Scientist: What surface does this minibinder cover? It has 78 residues and faces the methylated-DNA--[protein]-cysteine S-methyltransferase of Rhizobium sp. MHM7A.

The target sequence is MRKPPMPITYHIQKTGQVTYLAKKQDDRWIAIDVRLSTVDALGPLRVGVPLIADLDIHTIDPTGLIEATDATPFQKSVWTAITQIKPGETVSYAVLAAQVGRPRAFRAVANACGANRYAGVIPCHRVVGSDGKLGGYRWGPPTKAILLAAEKLSPR

The starting binder is SVRRAVREARRELEELERSGELSKEALEKILRRLFKEASMNINIEFLVEGPEEEQVKELRELLKLIIKKMEEAEEAAQ

Colleague: It covers a largely nonpolar patch: a short target helix bearing T38, V39 and L42, the following loop through L45, V47, L51 and A53, and a strand with I12 and K14. The binder meets it with a loop and its third helix. All the structures and binding outcomes we discuss are computed, and none is measured.

Scientist: Take F to K at position 46 and L to I at position 62. Binder F46 rests on target A53, and L62 grazes target V39 and L42. With only those differences, would predicted binding stay the same?

Colleague: No, it is predicted to increase, so this mutant becomes the parent for what follows. K46 still meets A53, while I62 packs against target T38, V39 and L42. The branched isoleucine may fit that helix better, though either mutation could be responsible.

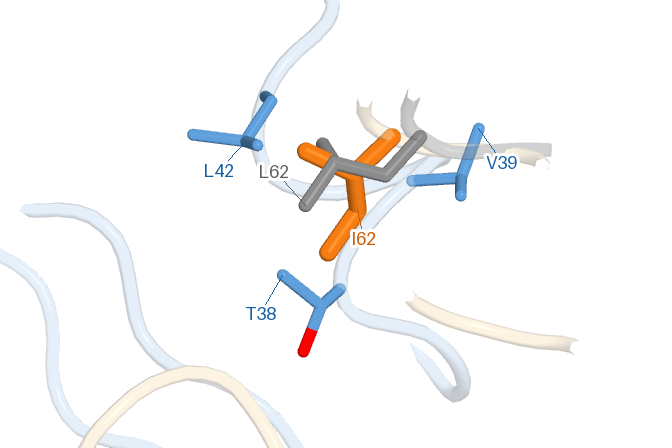
L to I at position 62 beside target T38, V39 and L42, with the old side chain gray, the new one orange and target residues blue. The close-ups each come from a single predicted structure, whose polar contacts are dashed; the text goes by what most predictions agree on, which may be fewer bonds.

Scientist: Does predicted binding rise after E to A at position 61 and L to M at position 65? Both old residues touch target V39, and L65 also reaches target L42.

Colleague: No, the prediction stays flat, and we keep the parent. Both replacements retain those contacts, suggesting that the charge at 61 is dispensable and methionine can do leucine's nonpolar job.

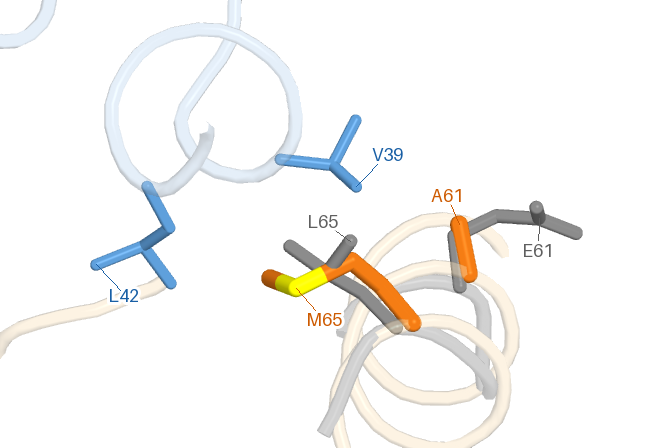
L to M at position 65 and E to A at position 61, with target V39 and L42.

Scientist: Binder L63 has no lasting target contact. Would L to V at position 63 be expected to raise or lower binding?

Colleague: It is expected to raise it by a lot, and this is the new parent. V63 makes no lasting contact either. Binder E58 trades a hydrogen bond to target T38 for one to the target V39 backbone, and binder K69 sits near the similarly charged target R46. Perhaps the smaller side chain lets helix 3 settle differently, but the contacts alone don't explain the gain.

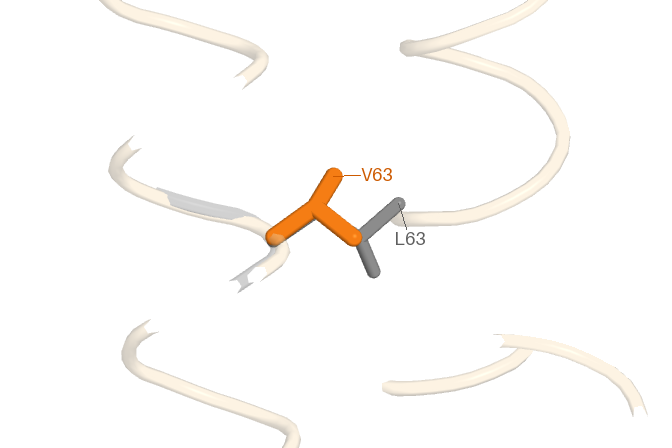
L to V at position 63, with no target residue near enough to draw.

Scientist: Are F to L at position 35 and V to D at position 48 predicted to make the binder stick better? F35 has no consistent target contact, and V48 just brushes target K14.

Colleague: No, predicted binding is much worse, so the parent stays. The mutant has no reliable placement on the target. Losing an aromatic ring or adding a charge might disturb the binder's own packing, but that is conjecture.

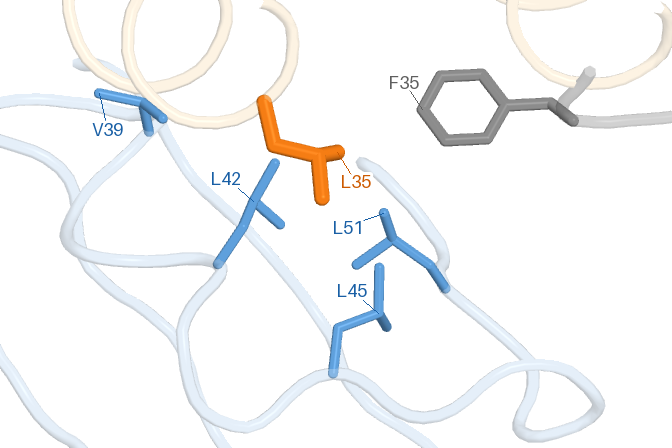
F to L at position 35, overlaid on the parent's pose, with target V39, L42, L45 and L51.

Scientist: Next are L to Q at position 47 and E to Y at position 58. L47 lies against target I12 and T38, with a backbone hydrogen bond to T38. E58 touches target S37 and T38 and hydrogen-bonds to the target backbone at T38 and V39. Would modelled binding hold?

Colleague: No, it is predicted to drop sharply, and we discard both. Again, no dependable pose emerges. Glutamine probably suits a nonpolar contact poorly, and tyrosine cannot reproduce a carboxylate's grip on backbone NH groups.

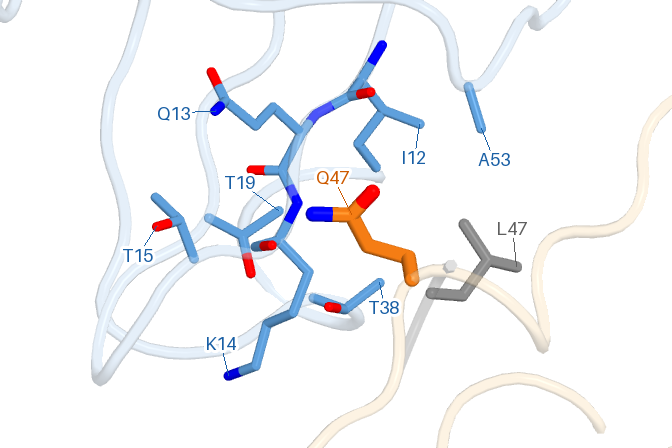
L to Q at position 47, overlaid on the parent's pose, with nearby target residues including I12, K14 and T38.

Scientist: Does computed binding rise with E to T at position 49 and E to Q at position 58? E49 leans on target K14, and E58 has those backbone bonds.

Colleague: No, it falls steeply in the prediction, so the parent stands. T49 still meets K14, but Q58 loses the bonds and only skims K14. Binder E61 and I62 also leave target V39. I suspect the start of the target helix favors a negative charge, though this pair doesn't isolate that.

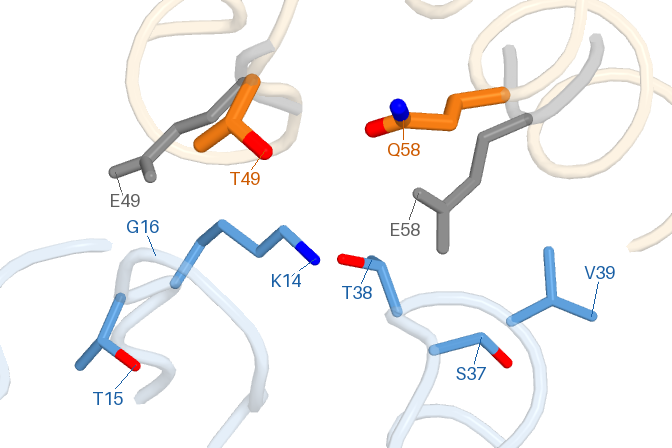
E to Q at position 58 and E to T at position 49, with target residues including K14, T38 and V39.

Scientist: Which way would V to I at position 48 and E to F at position 49 be expected to move binding? V48 grazes target K14, and E49 rests on it.

Colleague: Down, according to the prediction, so neither is kept. The K14 contacts persist, but binder L47 and E58 stop packing against target T38, and E58 exchanges its bond to the target V39 backbone for one to T38. Extra bulk in the loop may displace these neighbors.

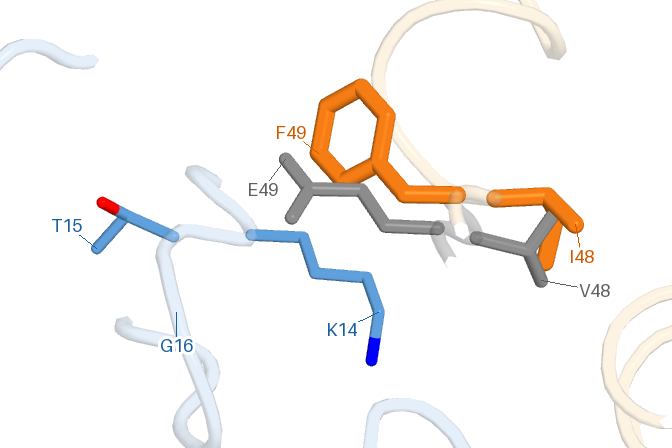
E to F at position 49 and V to I at position 48, beside target K14, T15 and G16.

Scientist: Do E to D at position 58 and K to R at position 69 help? E58 holds the target backbone at T38 and V39. K69 touches target G43 and L45, hydrogen-bonding to their backbone, near target R46.

Colleague: No, modelled binding is far weaker, and the parent remains. R69 keeps the hydrogen bonds but now lies against the positive R46. D58 makes no lasting contact, binder L47 leaves target T38, and binder I62 leaves target V39. Aspartate may be too short despite its charge, and arginine may add repulsion.

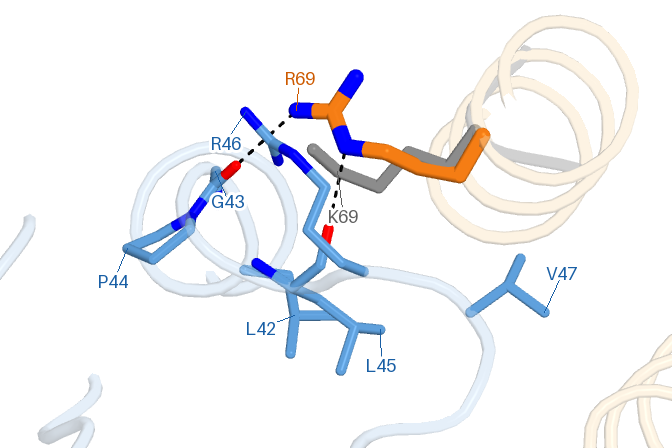
K to R at position 69, with the target stretch from L42 to V47.

Scientist: Suppose we make E to S at position 49 and I to M at position 66. E49 touches target K14, and I66 hardly reaches target L45. Would computed binding be unchanged?

Colleague: No, it is predicted to increase, and this becomes the parent. Both contacts look much as before, although binder K69 is no longer close to target R46. Less repulsion could help, but the contacts don't say which mutation matters.

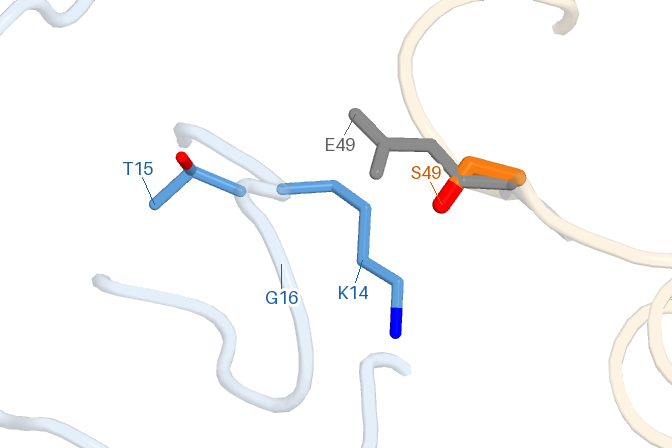
E to S at position 49, beside target K14, T15 and G16.

Scientist: Binder M70 only skims target V47. Does modelled binding rise after M to V at position 70?

Colleague: No, the prediction stays level, so we keep methionine. V70 also skims V47, and binder A38 now touches that target residue. Swapping one marginal nonpolar contact for another apparently matters little.

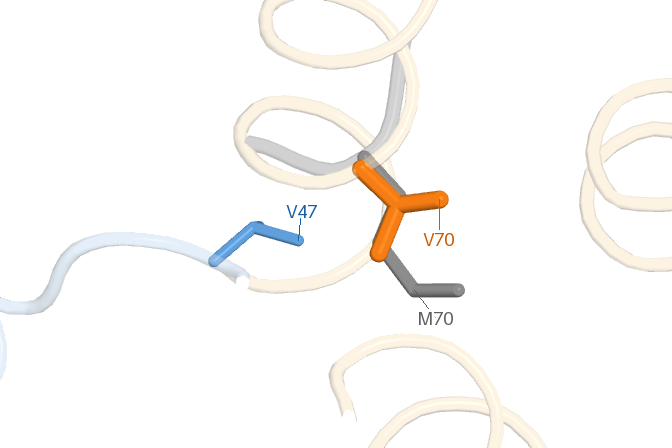
M to V at position 70, with target V47.

Scientist: Would L to E at position 65 and A to Q at position 73 raise or lower predicted binding? L65 covers target V39 and L42, and A73 touches target V47.

Colleague: They are expected to lower it greatly, and both are dropped. E65 keeps V39 but loses L42, and binder E58 loses its backbone bonds. New hydrogen bonds, from Q73 to the V47 backbone and binder K69 to the L42 backbone, don't compensate. A charge on this greasy patch is the likelier problem, since methionine is tolerated there.

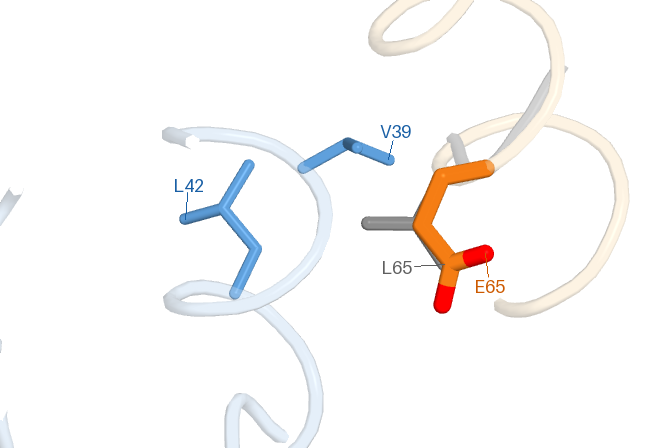
L to E at position 65, with target V39 and L42.

Scientist: Is the binder expected to stick better with I to V at position 42 and M to L at position 70? I42 sits on target L51 and A53, and M70 grazes target V47.

Colleague: Yes, predicted binding improves, giving a new parent. V42 retains both contacts, L70 packs properly against V47, and binder A38 forms a backbone-to-backbone hydrogen bond with target G48. Together the mutations may seat the binder closer to this target loop.

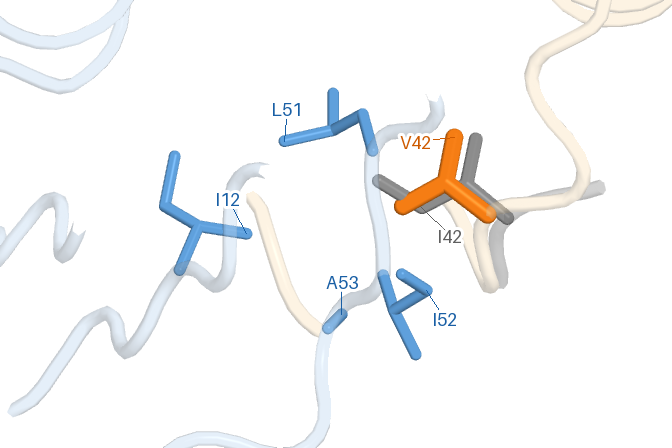
I to V at position 42, with target I12, L51, I52 and A53.

Scientist: Consider E to Q at position 61 and A to S at position 73, where the old residues touch target V39 and V47 respectively. Would modelled binding remain the same?

Colleague: Yes, about the same by prediction, so the parent stays. Both contacts survive. These positions seem to accept modest changes, and 61 again manages without its charge.

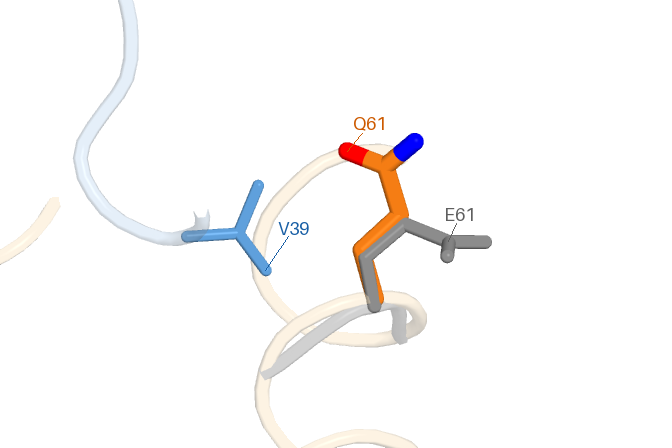
E to Q at position 61, with target V39.

Scientist: Does predicted binding rise after K to I at position 46 and E to P at position 58? K46 touches target A53, and E58 bonds to the target backbone at T38 and V39.

Colleague: No, computed binding falls a long way, and we keep neither. I46 still meets A53, but binder V42 loses it, and P58 has no lasting target contact. Proline's side chain cannot accept those hydrogen bonds and may also distort helix 3.

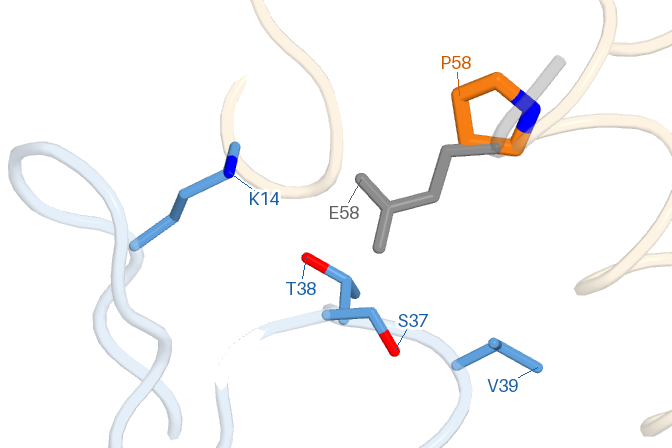
E to P at position 58, with target K14, S37, T38 and V39.

Scientist: What would S to E at position 49 and K to M at position 69 do? S49 touches target K14, and K69 bonds to the target backbone at G43 and L45.

Colleague: They are predicted to weaken binding, so the parent holds. E49 keeps K14 and adds a hydrogen bond to the target G16 backbone. M69 lies along target L45, R46 and V47 without lysine's bonds, and binder V42 leaves target A53. Losing the amine that serves those backbone carbonyls may hurt, though restoring glutamate could too.

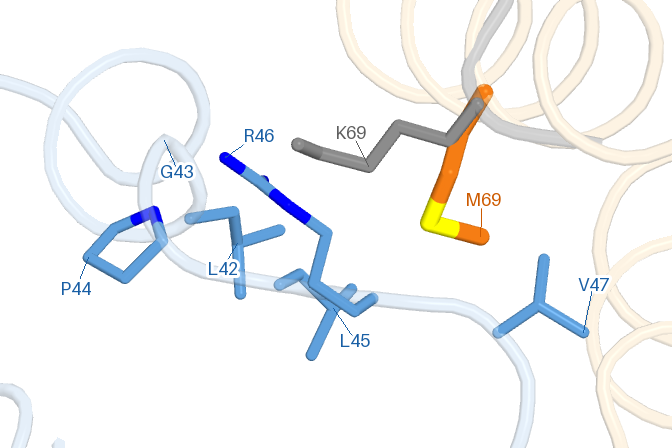
K to M at position 69, with the target stretch from L42 to V47.

Scientist: Does K to F at position 46 alone improve things? The lysine rests on target A53.

Colleague: No, predicted binding worsens, and lysine stays. Phenylalanine touches A53 too, so contacts don't explain the difference. This reversal does suggest that lysine contributes to the first mutant's gain, perhaps because a charged residue suits a partly exposed loop.

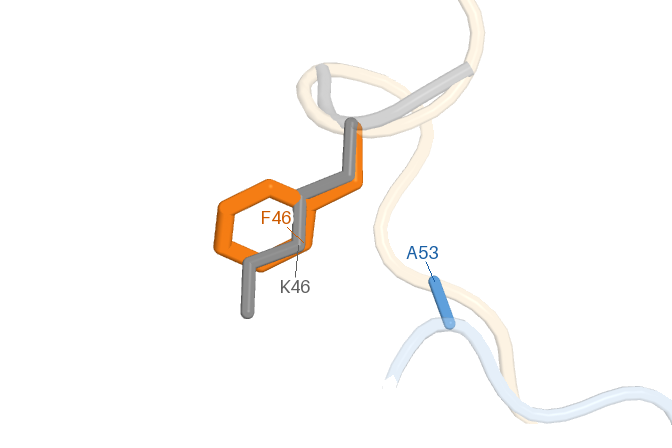
K to F at position 46, with target A53.

Scientist: Binder I62 nestles against target T38, V39 and L42. If I to F at position 62 were the only difference, would computed binding hold?

Colleague: No, the predicted decrease is large, so isoleucine stays. F62 keeps T38 and L42 but loses V39. Binder E58 gives up T38 and forms a salt bridge with target K14, while binder V42 leaves target A53. The ring seems too bulky, shifting the surrounding interface.

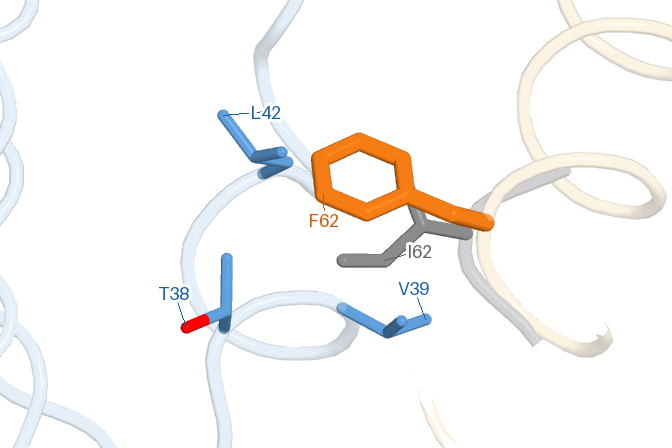
I to F at position 62, with target T38, V39 and L42.

Scientist: Does modelled binding rise with F to Q at position 35 and E to F at position 61? In this parent, F35 packs against target L51, and E61 against target V39.

Colleague: No, it is predicted to fall heavily, and the parent remains. Q35 loses its target contact. F61 keeps V39, but binder I62 and E58 lose their hold there, and binder V42 leaves target A53. E58 instead bonds to target K14 and T38. Either removing the ring at 35 or crowding 61 could be responsible.

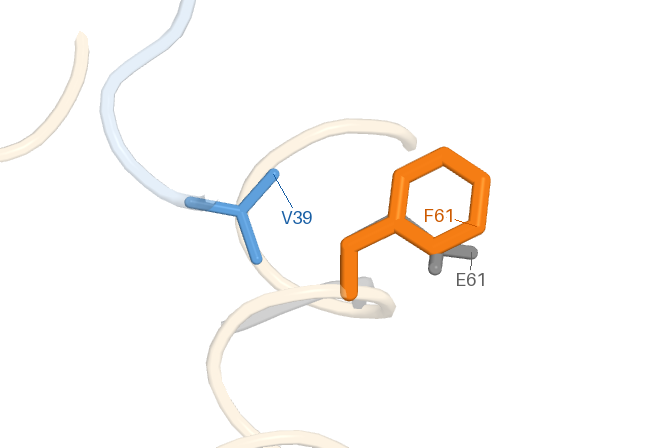
E to F at position 61, with target V39.

Scientist: Would E to D at position 58 and I to Q at position 62 be expected to raise or lower binding? E58 bonds to the target backbone at T38 and V39, and I62 packs against both and target L42.

Colleague: Lower it substantially, the prediction says, so both are dropped. D58 only brushes target K14, T38 and V39, Q62 only brushes isoleucine's former partners, and binder E61 leaves V39. Shorter reach and added polarity probably loosen the same patch.

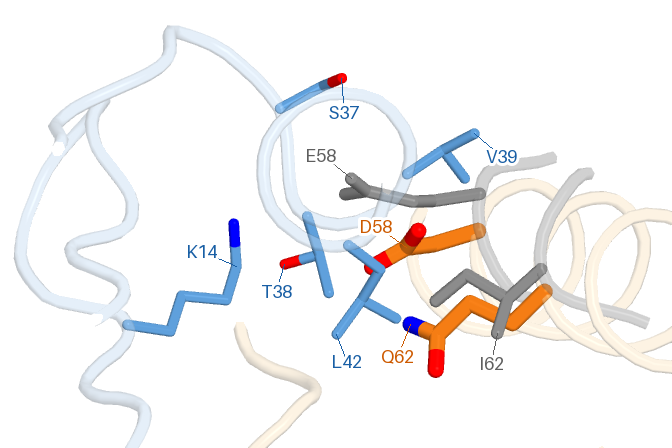
E to D at position 58 and I to Q at position 62, with target K14, S37, T38, V39 and L42.

Scientist: Which design comes out best overall?

Colleague: The current parent, which carries V42, K46, S49, I62, V63, M66 and L70. It is predicted to bind far better than the start, with a confidently modelled interface.

Its sequence is SVRRAVREARRELEELERSGELSKEALEKILRRLFKEASMNVNIEKLVSGPEEEQVKELREIVKLMIKKLEEAEEAAQ

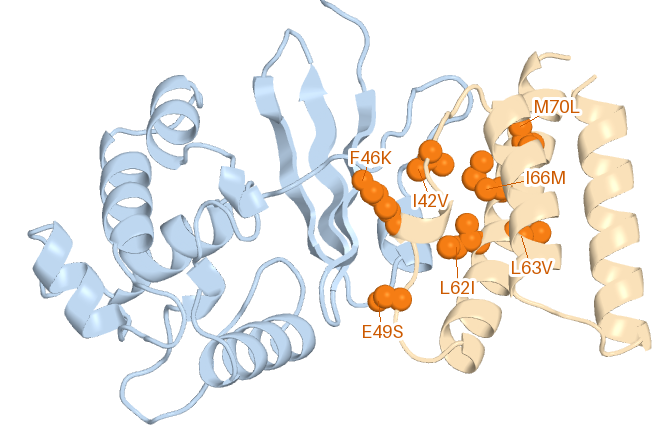
The final complex, with the target pale blue, the binder pale orange and side chains that differ from the start as orange spheres.

Scientist: So what does this target want from a binder?

Colleague: The predictions favor nonpolar packing flanked by hydrogen bonds to the target backbone. Binder E58 holds target T38 and V39, and binder K69 holds target G43 and L45. Every mutant replacing either fares worse, though always with a second mutation present. Between them, the target helix favors isoleucine at binder position 62 and leucine or methionine at 65.

Binder F35, M40 and V42 cover target L51, binder L47 meets target I12, and binder L70 and A73 cover target V47. Lysine is preferred to phenylalanine at 46, and valine to leucine at 63, despite no steady target contact there. Serine at 49 looks suitable, while 61 and 73 tolerate modest substitutions.

The predictions argue against a ring at 62 and, less directly, against polar side chains at 35, 47, 62 and 65 or extra bulk at 48 and 49. They also warn against trading the backbone bonds of E58 for a salt bridge with target K14.